The target is a bacterial exosortase system-associated protein of the TIGR04073 family.

Target sequence: MKIPRQYVIVFFTVFMMFSAQYANAYSAADKSLRGLAGMTTGVLEIPGNMVKESQAQGPAIGIPMGLAIGLGMTVTRTLVGVYEFLSAPFPLPAGFRPILKPEYPWDYFK

Starting minibinder sequence: GLRRFHRRLKRSLLRHMRELVEILRKSPLIADLLEAVEVNIEKVEETRDTMREIRREAGPEPYDVSKFIEDELDFEIDVLKAIREIILQ

Modelled complex:
Amino acid sequence: MKIPRQYVIVFFTVFMMFSAQYANAYSAADKSLRGLAGMTTGVLEIPGNMVKESQAQGPAIGIPMGLAIGLGMTVTRTLVGVYEFLSAPFPLPAGFRPILKPEYPWDYFK
Amino acid sequence: GLRRFHRRLKRSLLRHMRELVEILRKSPLIADLLEAVEVNIEKVEETRDTMREIRREAGPEPYDVSKFIEDELDFEIDVLKAIREIILQ
């Protein structure tokens, strides 16, 4: 199926105008990307928490603890990602703010 | 349905967790596992409460995605608390 160029332009324009109306530190585009990242890379919670806990408690304790925390947070991150992606056009929570910390699974490695 | 799937999944997971806990019970790692489970419960409960607040703000939606996600987070909390009980027995 071929979509006329004018409807693509109108959709993009409306999307940009909608995002500008809710111009905060975050936008609907940010929420959609964050949601997609959580759904697809949620397993990064495992090595991310291993790094985080190793830095806090040393690798002997931090690696196994981070593995256990990351397993649970992988599920949580994926679920939140589904929510954020499916609800991306809506400012829920207000301002399109992140629900989880860190905002993206790869932020553990920054 | 979904409730039957959750029941089967929980039963299977707890069976495997009982086996793992028995292996680890004499190890110093059991204390770290308990702490990790406690941290997980706290983090998932905070996330579930955030979803609950979002639902309160939103009003009716064309589909109830936030309710579905809240319910799935509640299931995760239920499983985590059951694992905690296995460790503490």

All structures and binding outcomes here are computed predictions, not experimental measurements.

## Design 1: Ala58

The starting binder is the first parent, and it takes asparagine in place of Ala58, a loop residue resting on the target's Leu92. The Asn58 variant shows essentially unchanged predicted binding and is not carried forward. Asn58 finds no lasting partner, while the binder's Pro62 settles against target Phe90. One small hydrophobic contact may be making up for the loss of another.

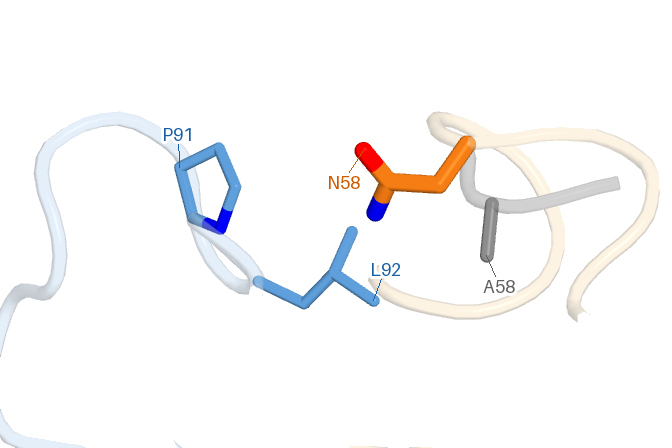
Asparagine (orange) in place of Ala58 (gray), with target Pro91 and Leu92 in blue. Only one of the repeated predictions is pictured each time, with dashes for its possible hydrogen bonds; the description keeps to bonds found in a majority of the models.

## Design 2: Glu72

The mutation is tyrosine in place of Glu72, which lies in helix 3 against target Leu79. The predicted affinity conferred by Tyr72 trails that of the parent by a wide margin. The tyrosine still meets Leu79 and adds no other partner, so the contacts do not explain the loss. Glu72 stays.

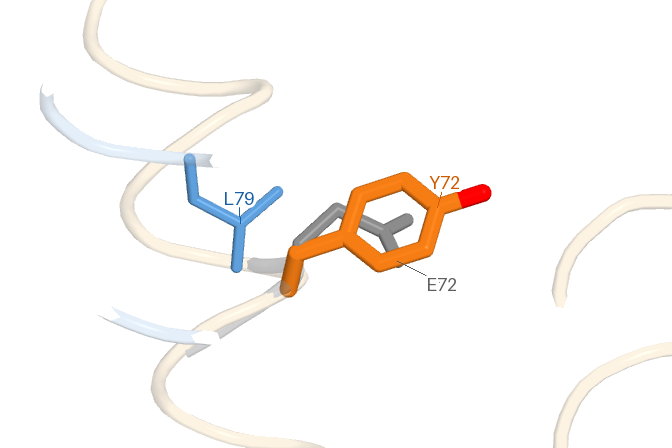
Tyrosine in place of Glu72, beside target Leu79.

## Design 3: Thr47 and Glu76

Serine goes in place of both Thr47 and Glu76. In helix 2, Thr47 contacts target Thr76 and Leu100; in helix 3, Glu76 leans on target Val75 and hydrogen-bonds to target Thr76. In comparison to the parent, the binder carrying both serines shows a large loss of predicted affinity and is dropped. It cannot be placed reliably on the target. Shortening two side chains around target Thr76 probably removes support from both helices, though their shares cannot be separated.

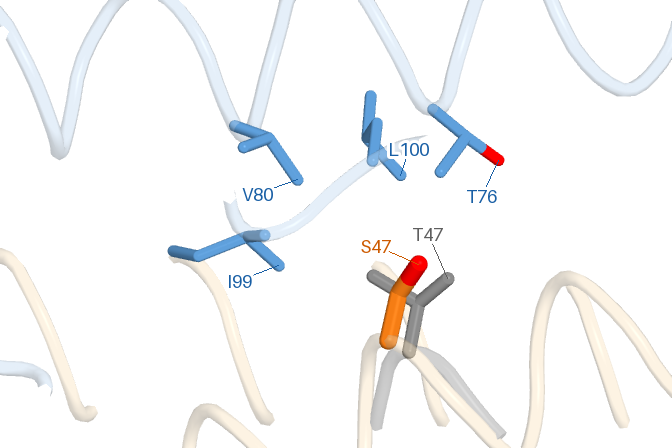
Serine in place of Thr47, with target Thr76, Val80, Ile99 and Leu100.

## Design 4: Asn40 and Lys43

Helix 2 takes glutamine in place of Asn40 and phenylalanine in place of Lys43. Asn40 hydrogen-bonds to the backbone of target Ala68 and touches target Ile69, while Lys43 lies on target Met73, near the target's similarly charged Lys52. The pair is predicted to leave this binder far less able to bind, and neither mutation is kept. The bound arrangement becomes uncertain. A longer amide could misplace the hydrogen bond, and a rigid ring may not fit where lysine does.

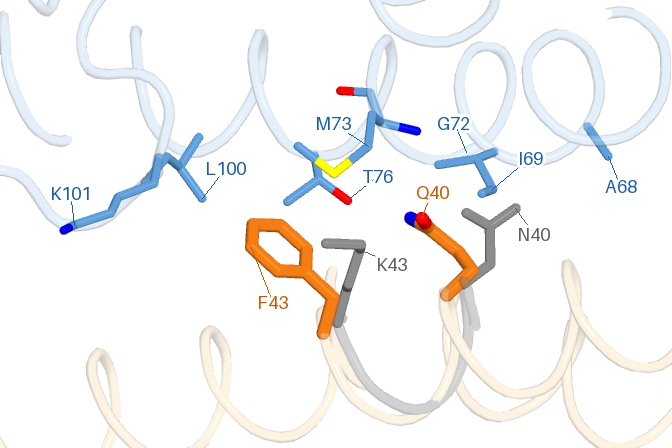
Glutamine in place of Asn40 and phenylalanine in place of Lys43, with target residues including Ala68, Ile69, Gly72 and Met73.

## Design 5: Val44 and Ile54

This design has glutamine in place of Val44 and tyrosine in place of Ile54, both in helix 2. Val44 only grazes target Thr76, whereas Ile54 nestles among target Tyr83, Leu92, Pro93 and Ile99. It seems from the prediction that the variant binds much less strongly than the parent, which is retained. No dependable binding geometry emerges. Tyrosine may overfill the hydrophobic cluster, although the polar glutamine could also contribute.

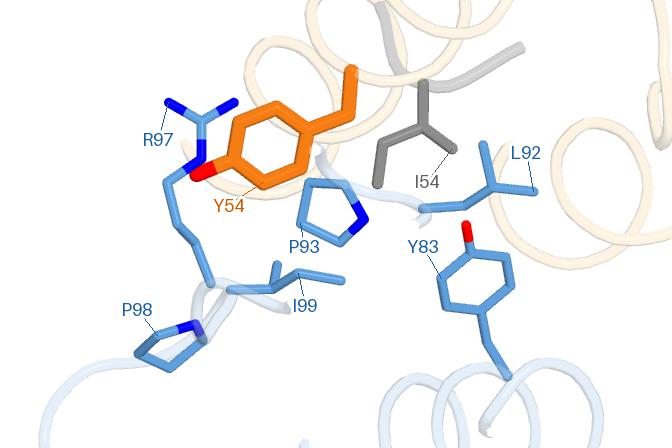
Tyrosine in place of Ile54, with target residues including Tyr83, Leu92, Pro93 and Ile99.

## Design 6: Lys43 and Ser66

The mutations are alanine in place of Lys43, which touches target Met73 near target Lys52, and aspartate in place of Ser66, a helix 3 residue against target Tyr83. The variant shows poorer predicted binding and is set aside. Ala43 hardly reaches Met73, while Asp66 keeps the Tyr83 contact. Any relief of charge repulsion may be outweighed by lost packing, or by the cost of a carboxylate beside an aromatic ring.

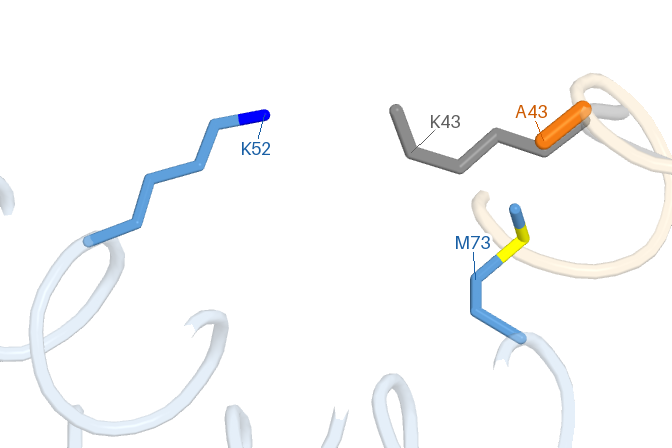
Alanine in place of Lys43, with target Lys52 and Met73.

## Design 7: Leu33

Alanine goes in place of Leu33, a helix 2 residue that just brushes target Ala68. The computed affinity conferred by Ala33 falls short of the parent's, so leucine stays. Alanine makes no persistent contact with the target. Since the original contact is so light, the leucine may also matter for holding the binder's own helices together.

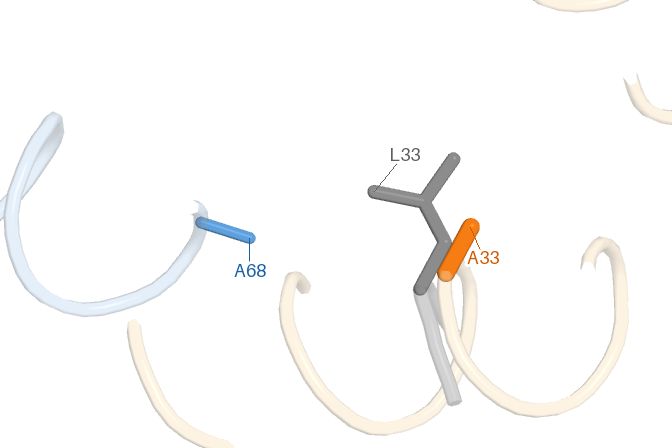
Alanine in place of Leu33, with target Ala68.

## Design 8: Ile54 and Glu76

The binder takes valine in place of Ile54 and aspartate in place of Glu76. Ile54 contacts target Tyr83, Leu92, Pro93 and Ile99; Glu76 touches target Val75 and hydrogen-bonds to target Thr76. Compared with the parent, this binder shows a large loss of modelled affinity and is not kept. Val54 holds only Leu92 and Pro93, and Asp76 loses the hydrogen bond, merely skimming target Val75 and Leu79. Each mutation preserves chemical character but removes a carbon, suggesting that reach matters at one or both sites.

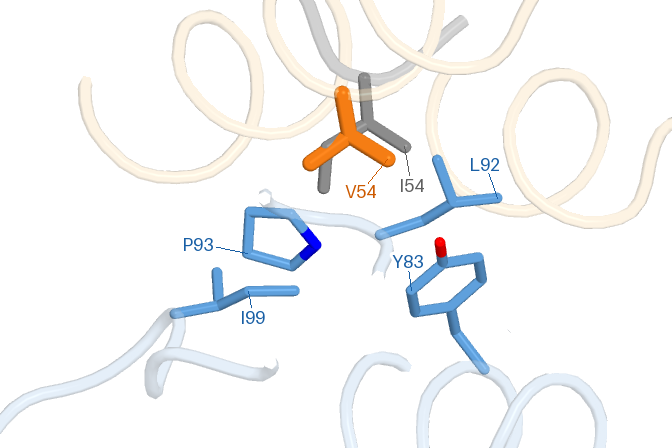
Valine in place of Ile54, with target Tyr83, Leu92, Pro93 and Ile99.

## Design 9: Asn40

Valine goes in place of Asn40, the helix 2 residue that touches target Ile69 and hydrogen-bonds to the backbone of target Ala68. The mutation is expected to leave this binder much less able to bind, and Asn40 stays. The variant has no well-defined position on the target. Valine's side chain cannot hydrogen-bond, so a polar anchor is probably lost. The earlier design containing Gln40 is also consistent with a need for a short amide here.

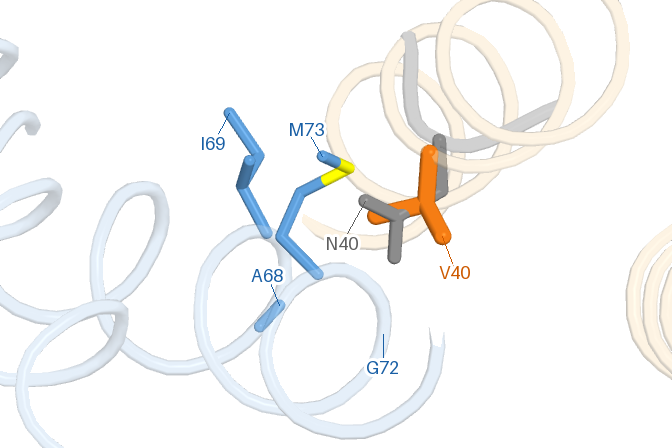
Valine in place of Asn40, overlaid on the parent's pose, with target Ala68, Ile69, Gly72 and Met73.

## Design 10: Glu61 and Val65

This design puts isoleucine in place of Glu61, a loop residue in faint contact with target Leu92, and tyrosine in place of Val65, which meets target Tyr83 and Leu86 from helix 3. In the prediction, the variant seems to bind less strongly than the parent, and it is dropped. Ile61 reaches target Phe90 and Tyr65 keeps both partners, but the binder's Ile69 loses target Val82. The larger ring may lift helix 3, though neither mutation is tested alone.

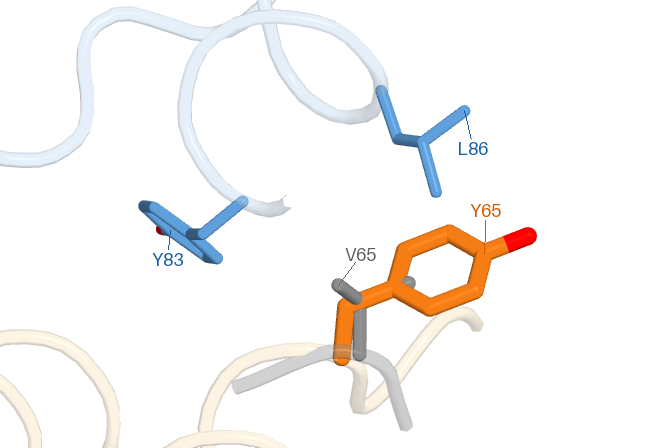
Tyrosine in place of Val65, with target Tyr83 and Leu86.

## Design 11: Ile83

The mutation is leucine in place of Ile83, a helix 3 residue with no consistent target contact. The Leu83 variant shows poorer predicted binding, so the parent stands. Leucine also stays clear of the target, leaving the result unexplained by interface contacts. A change in the binder's internal packing is one possibility.

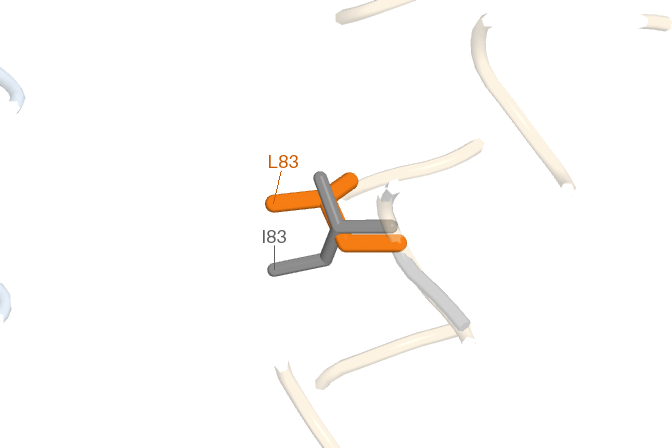
Leucine in place of Ile83, with no target residue near enough to draw.

## Design 12: Glu35

Tyrosine goes in place of Glu35, which rests on target Met65 from helix 2. The predicted affinity conferred by Tyr35 roughly equals that of the parent, and Glu35 is retained. The ring lies against the same methionine and gains nothing else. This contact seems to depend little on whether the side chain is acidic or aromatic.

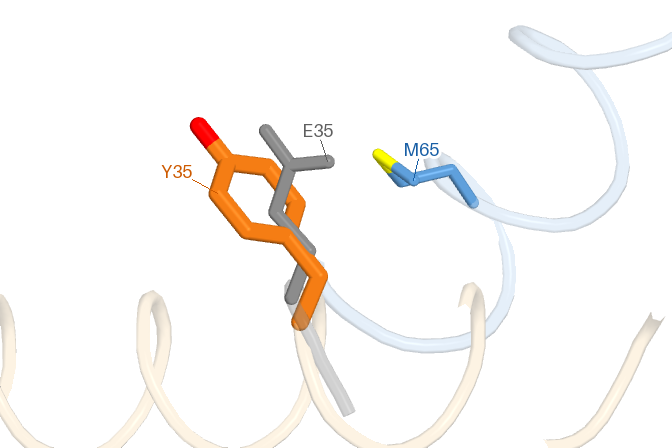
Tyrosine in place of Glu35, beside target Met65.

## Design 13: Ala36

Helix 2 takes glutamate in place of Ala36, whose methyl group lightly touches target Met65, Ala68 and Ile69. In comparison to the parent, the binder carrying Glu36 shows a steep loss of predicted affinity and is discarded. Its placement on the target is unreliable. The helix probably passes too close to this nonpolar surface to accommodate a long, charged side chain.

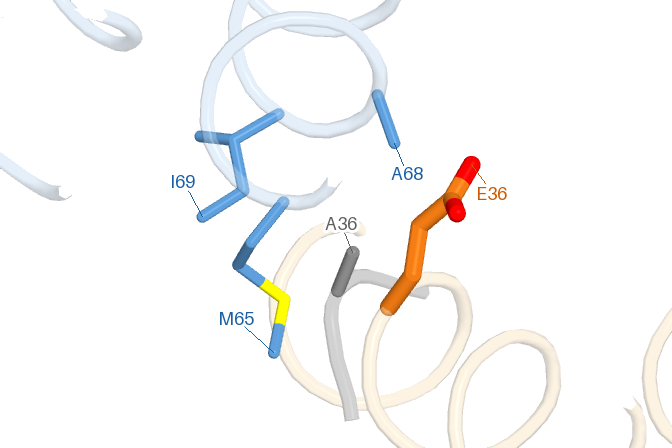
Glutamate in place of Ala36, with target Met65, Ala68 and Ile69.

## Design 14: Glu57 and Glu76

Proline goes in place of both Glu57 and Glu76. Glu57, at the end of helix 2, grazes target Pro93 and Ala94; Glu76 contacts target Val75 and hydrogen-bonds to target Thr76. The prolines are predicted to leave this binder far less able to bind, and neither is kept. No trustworthy complex emerges. Proline lacks the backbone amide hydrogen that a helix uses, so distortion is plausible, and Pro76 also cannot supply the side-chain hydrogen bond.

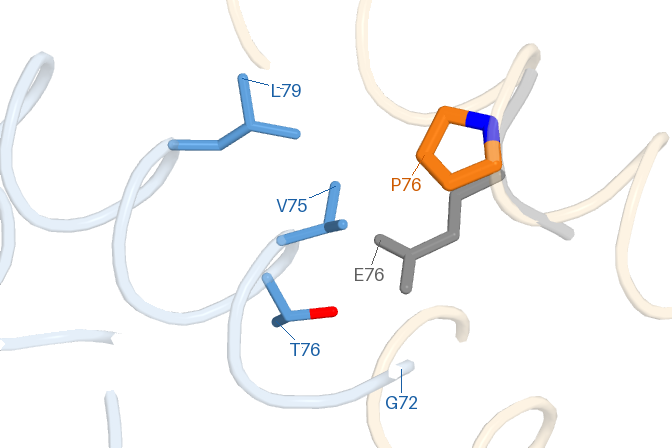
Proline in place of Glu76, overlaid on the parent's pose, with target Gly72, Val75, Thr76 and Leu79.

## Design 15: Asp32 and Thr47

Isoleucine goes in place of both Asp32 and Thr47 in helix 2. Asp32 touches target Met65, and Thr47 sits against target Thr76 and Leu100. It seems from the prediction that this variant binds more strongly than the parent, and it becomes the new parent. Ile32 spreads across target Ile61, Pro64 and Met65, Ile47 keeps the threonine's partners, and the binder's Ala36 now sits firmly on target Ala68. Nonpolar side chains probably suit these largely hydrophobic patches because they cost less to remove from water. Either mutation, or both, could account for the gain.

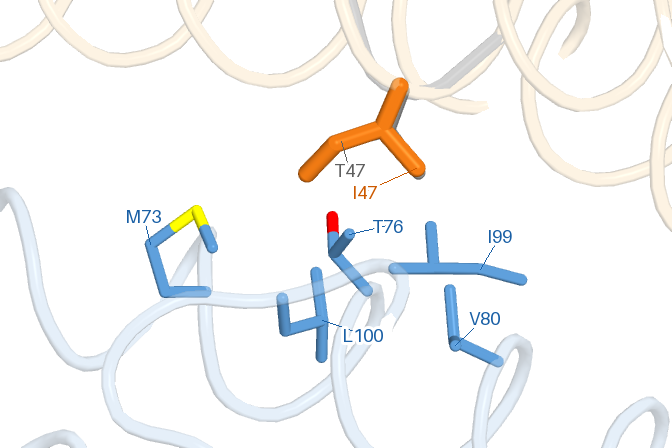
Isoleucine in place of Thr47, with target Met73, Thr76, Val80, Ile99 and Leu100.

## Design 16: Pro62

The parent, now carrying Ile32 and Ile47, takes valine in place of Pro62, a loop residue without a stable target contact. The Val62 variant shows better predicted binding and becomes the parent in turn. Valine tucks against target Tyr83, Phe90 and Leu92. The binder's Glu61 also gains target Phe90, while its Ala58 leaves Leu92. Removing the proline's constraint may let the loop present a branched side chain to this hydrophobic cluster.

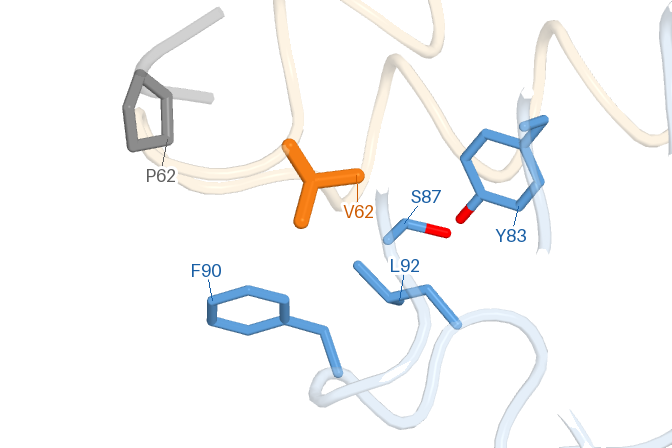
Valine in place of Pro62, with the previous binder overlaid on the new pose beside target Tyr83, Ser87, Phe90 and Leu92.

## Design 17: Lys43

Phenylalanine goes in place of Lys43, this time as the only mutation. The lysine lies along target Met73, close to the positive charge of target Lys52. The modelled affinity conferred by Phe43 trails far behind that of the parent, so lysine stays. The binder no longer has a reliable docking position. Removing the charge is evidently not enough to help, and the site may need a flexible chain more than a hydrophobic ring.

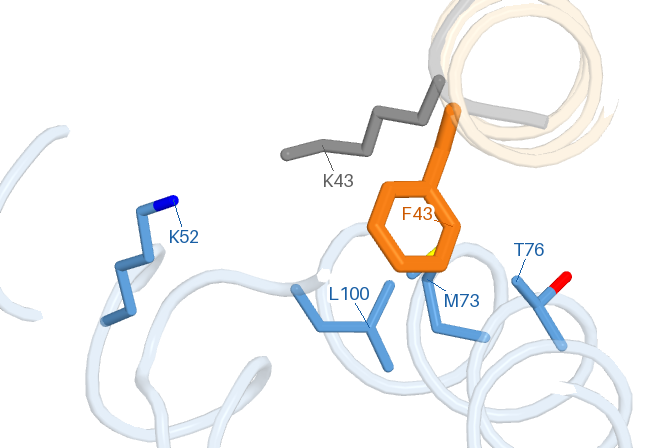
Phenylalanine in place of Lys43, overlaid on the parent's pose, with target Lys52, Met73, Thr76 and Leu100.

## Design 18: Lys43

The mutation is tryptophan in place of Lys43, the helix 2 neighbor of target Met73 and Lys52. Compared with the parent, the binder carrying Trp43 shows a large loss of predicted affinity and is not adopted. The indole contacts target Ile69 and Met73, and the binder's Ile54 picks up target Ile99. However, target Ala68 loses both its packing with binder Ala36 and its hydrogen bond from binder Asn40. The ring probably wedges this stretch of helix 2 away. With the alanine and phenylalanine designs, this suggests that lysine offers reach without bulk.

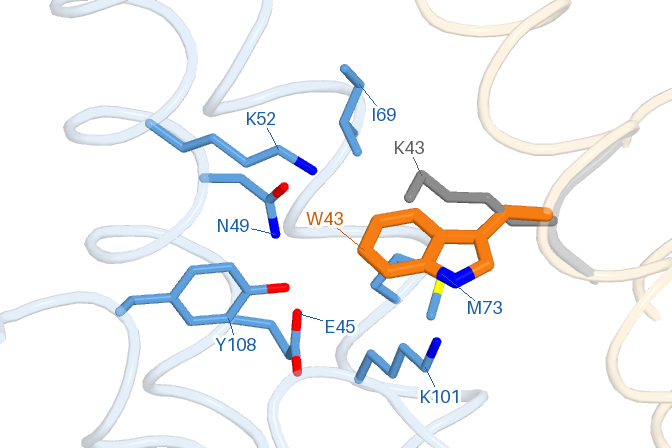
Tryptophan in place of Lys43, with target residues including Lys52, Ile69 and Met73.

## What the predictions favor

The best of the series is design 16, with isoleucine in place of Asp32 and Thr47 and valine in place of Pro62. Its predicted binding is far better than that of the starting binder, and its interface is modelled with confidence.

Final sequence: GLRRFHRRLKRSLLRHMRELVEILRKSPLIAILLEAVEVNIEKVEEIRDTMREIRREAGPEVYDVSKFIEDELDFEIDVLKAIREIILQ

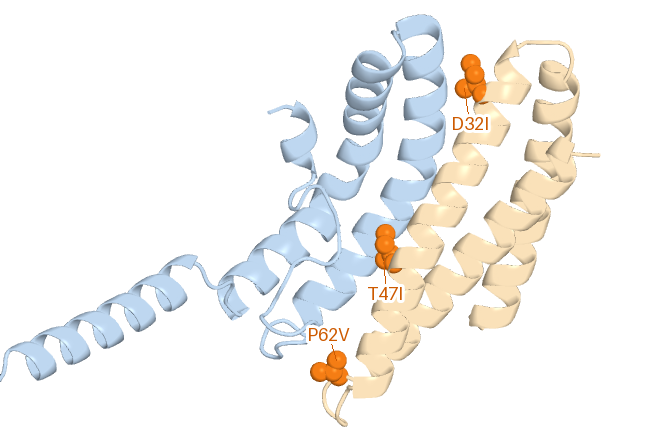
The final complex, with the target in pale blue, the binder in pale orange, and the changed side chains Ile32, Ile47 and Val62 as orange spheres.

The predictions favor a binder that lays two helices and their connecting loop along a mostly hydrophobic target surface. Branched nonpolar side chains suit both ends and the middle: Ile32 on target Ile61, Pro64 and Met65; Ile47 on target Thr76 and Leu100; and Ile54 and Val62 around target Tyr83 and Leu92. Of the three retained mutations, only Val62 is shown to help on its own. In helix 3, the binder's Val65, Ile69 and Leu73 cover the target stretch from Thr76 to Leu86.

Within this surface, the favored binder keeps a small residue at position 36, a short amide at 40 for the backbone of target Ala68, and a long, flexible lysine at 43 despite the nearby like charge. It also keeps Glu72 against target Leu79, and Glu76 within hydrogen-bonding reach of target Thr76, although Glu76 is only ever changed alongside another residue. Binder positions 35 and 58 each tolerate the one replacement tried.

The predictions argue against aromatic rings at binder positions 43 and 72, a long charged residue at 36, and valine at 40. Paired mutations suggest, less firmly, avoiding a change of size at 54, shorter side chains at 47 and 76, a bulky ring at 65, and proline in the helices. Leu33 and Ile83 are also best kept, even though they make little or no contact with the target.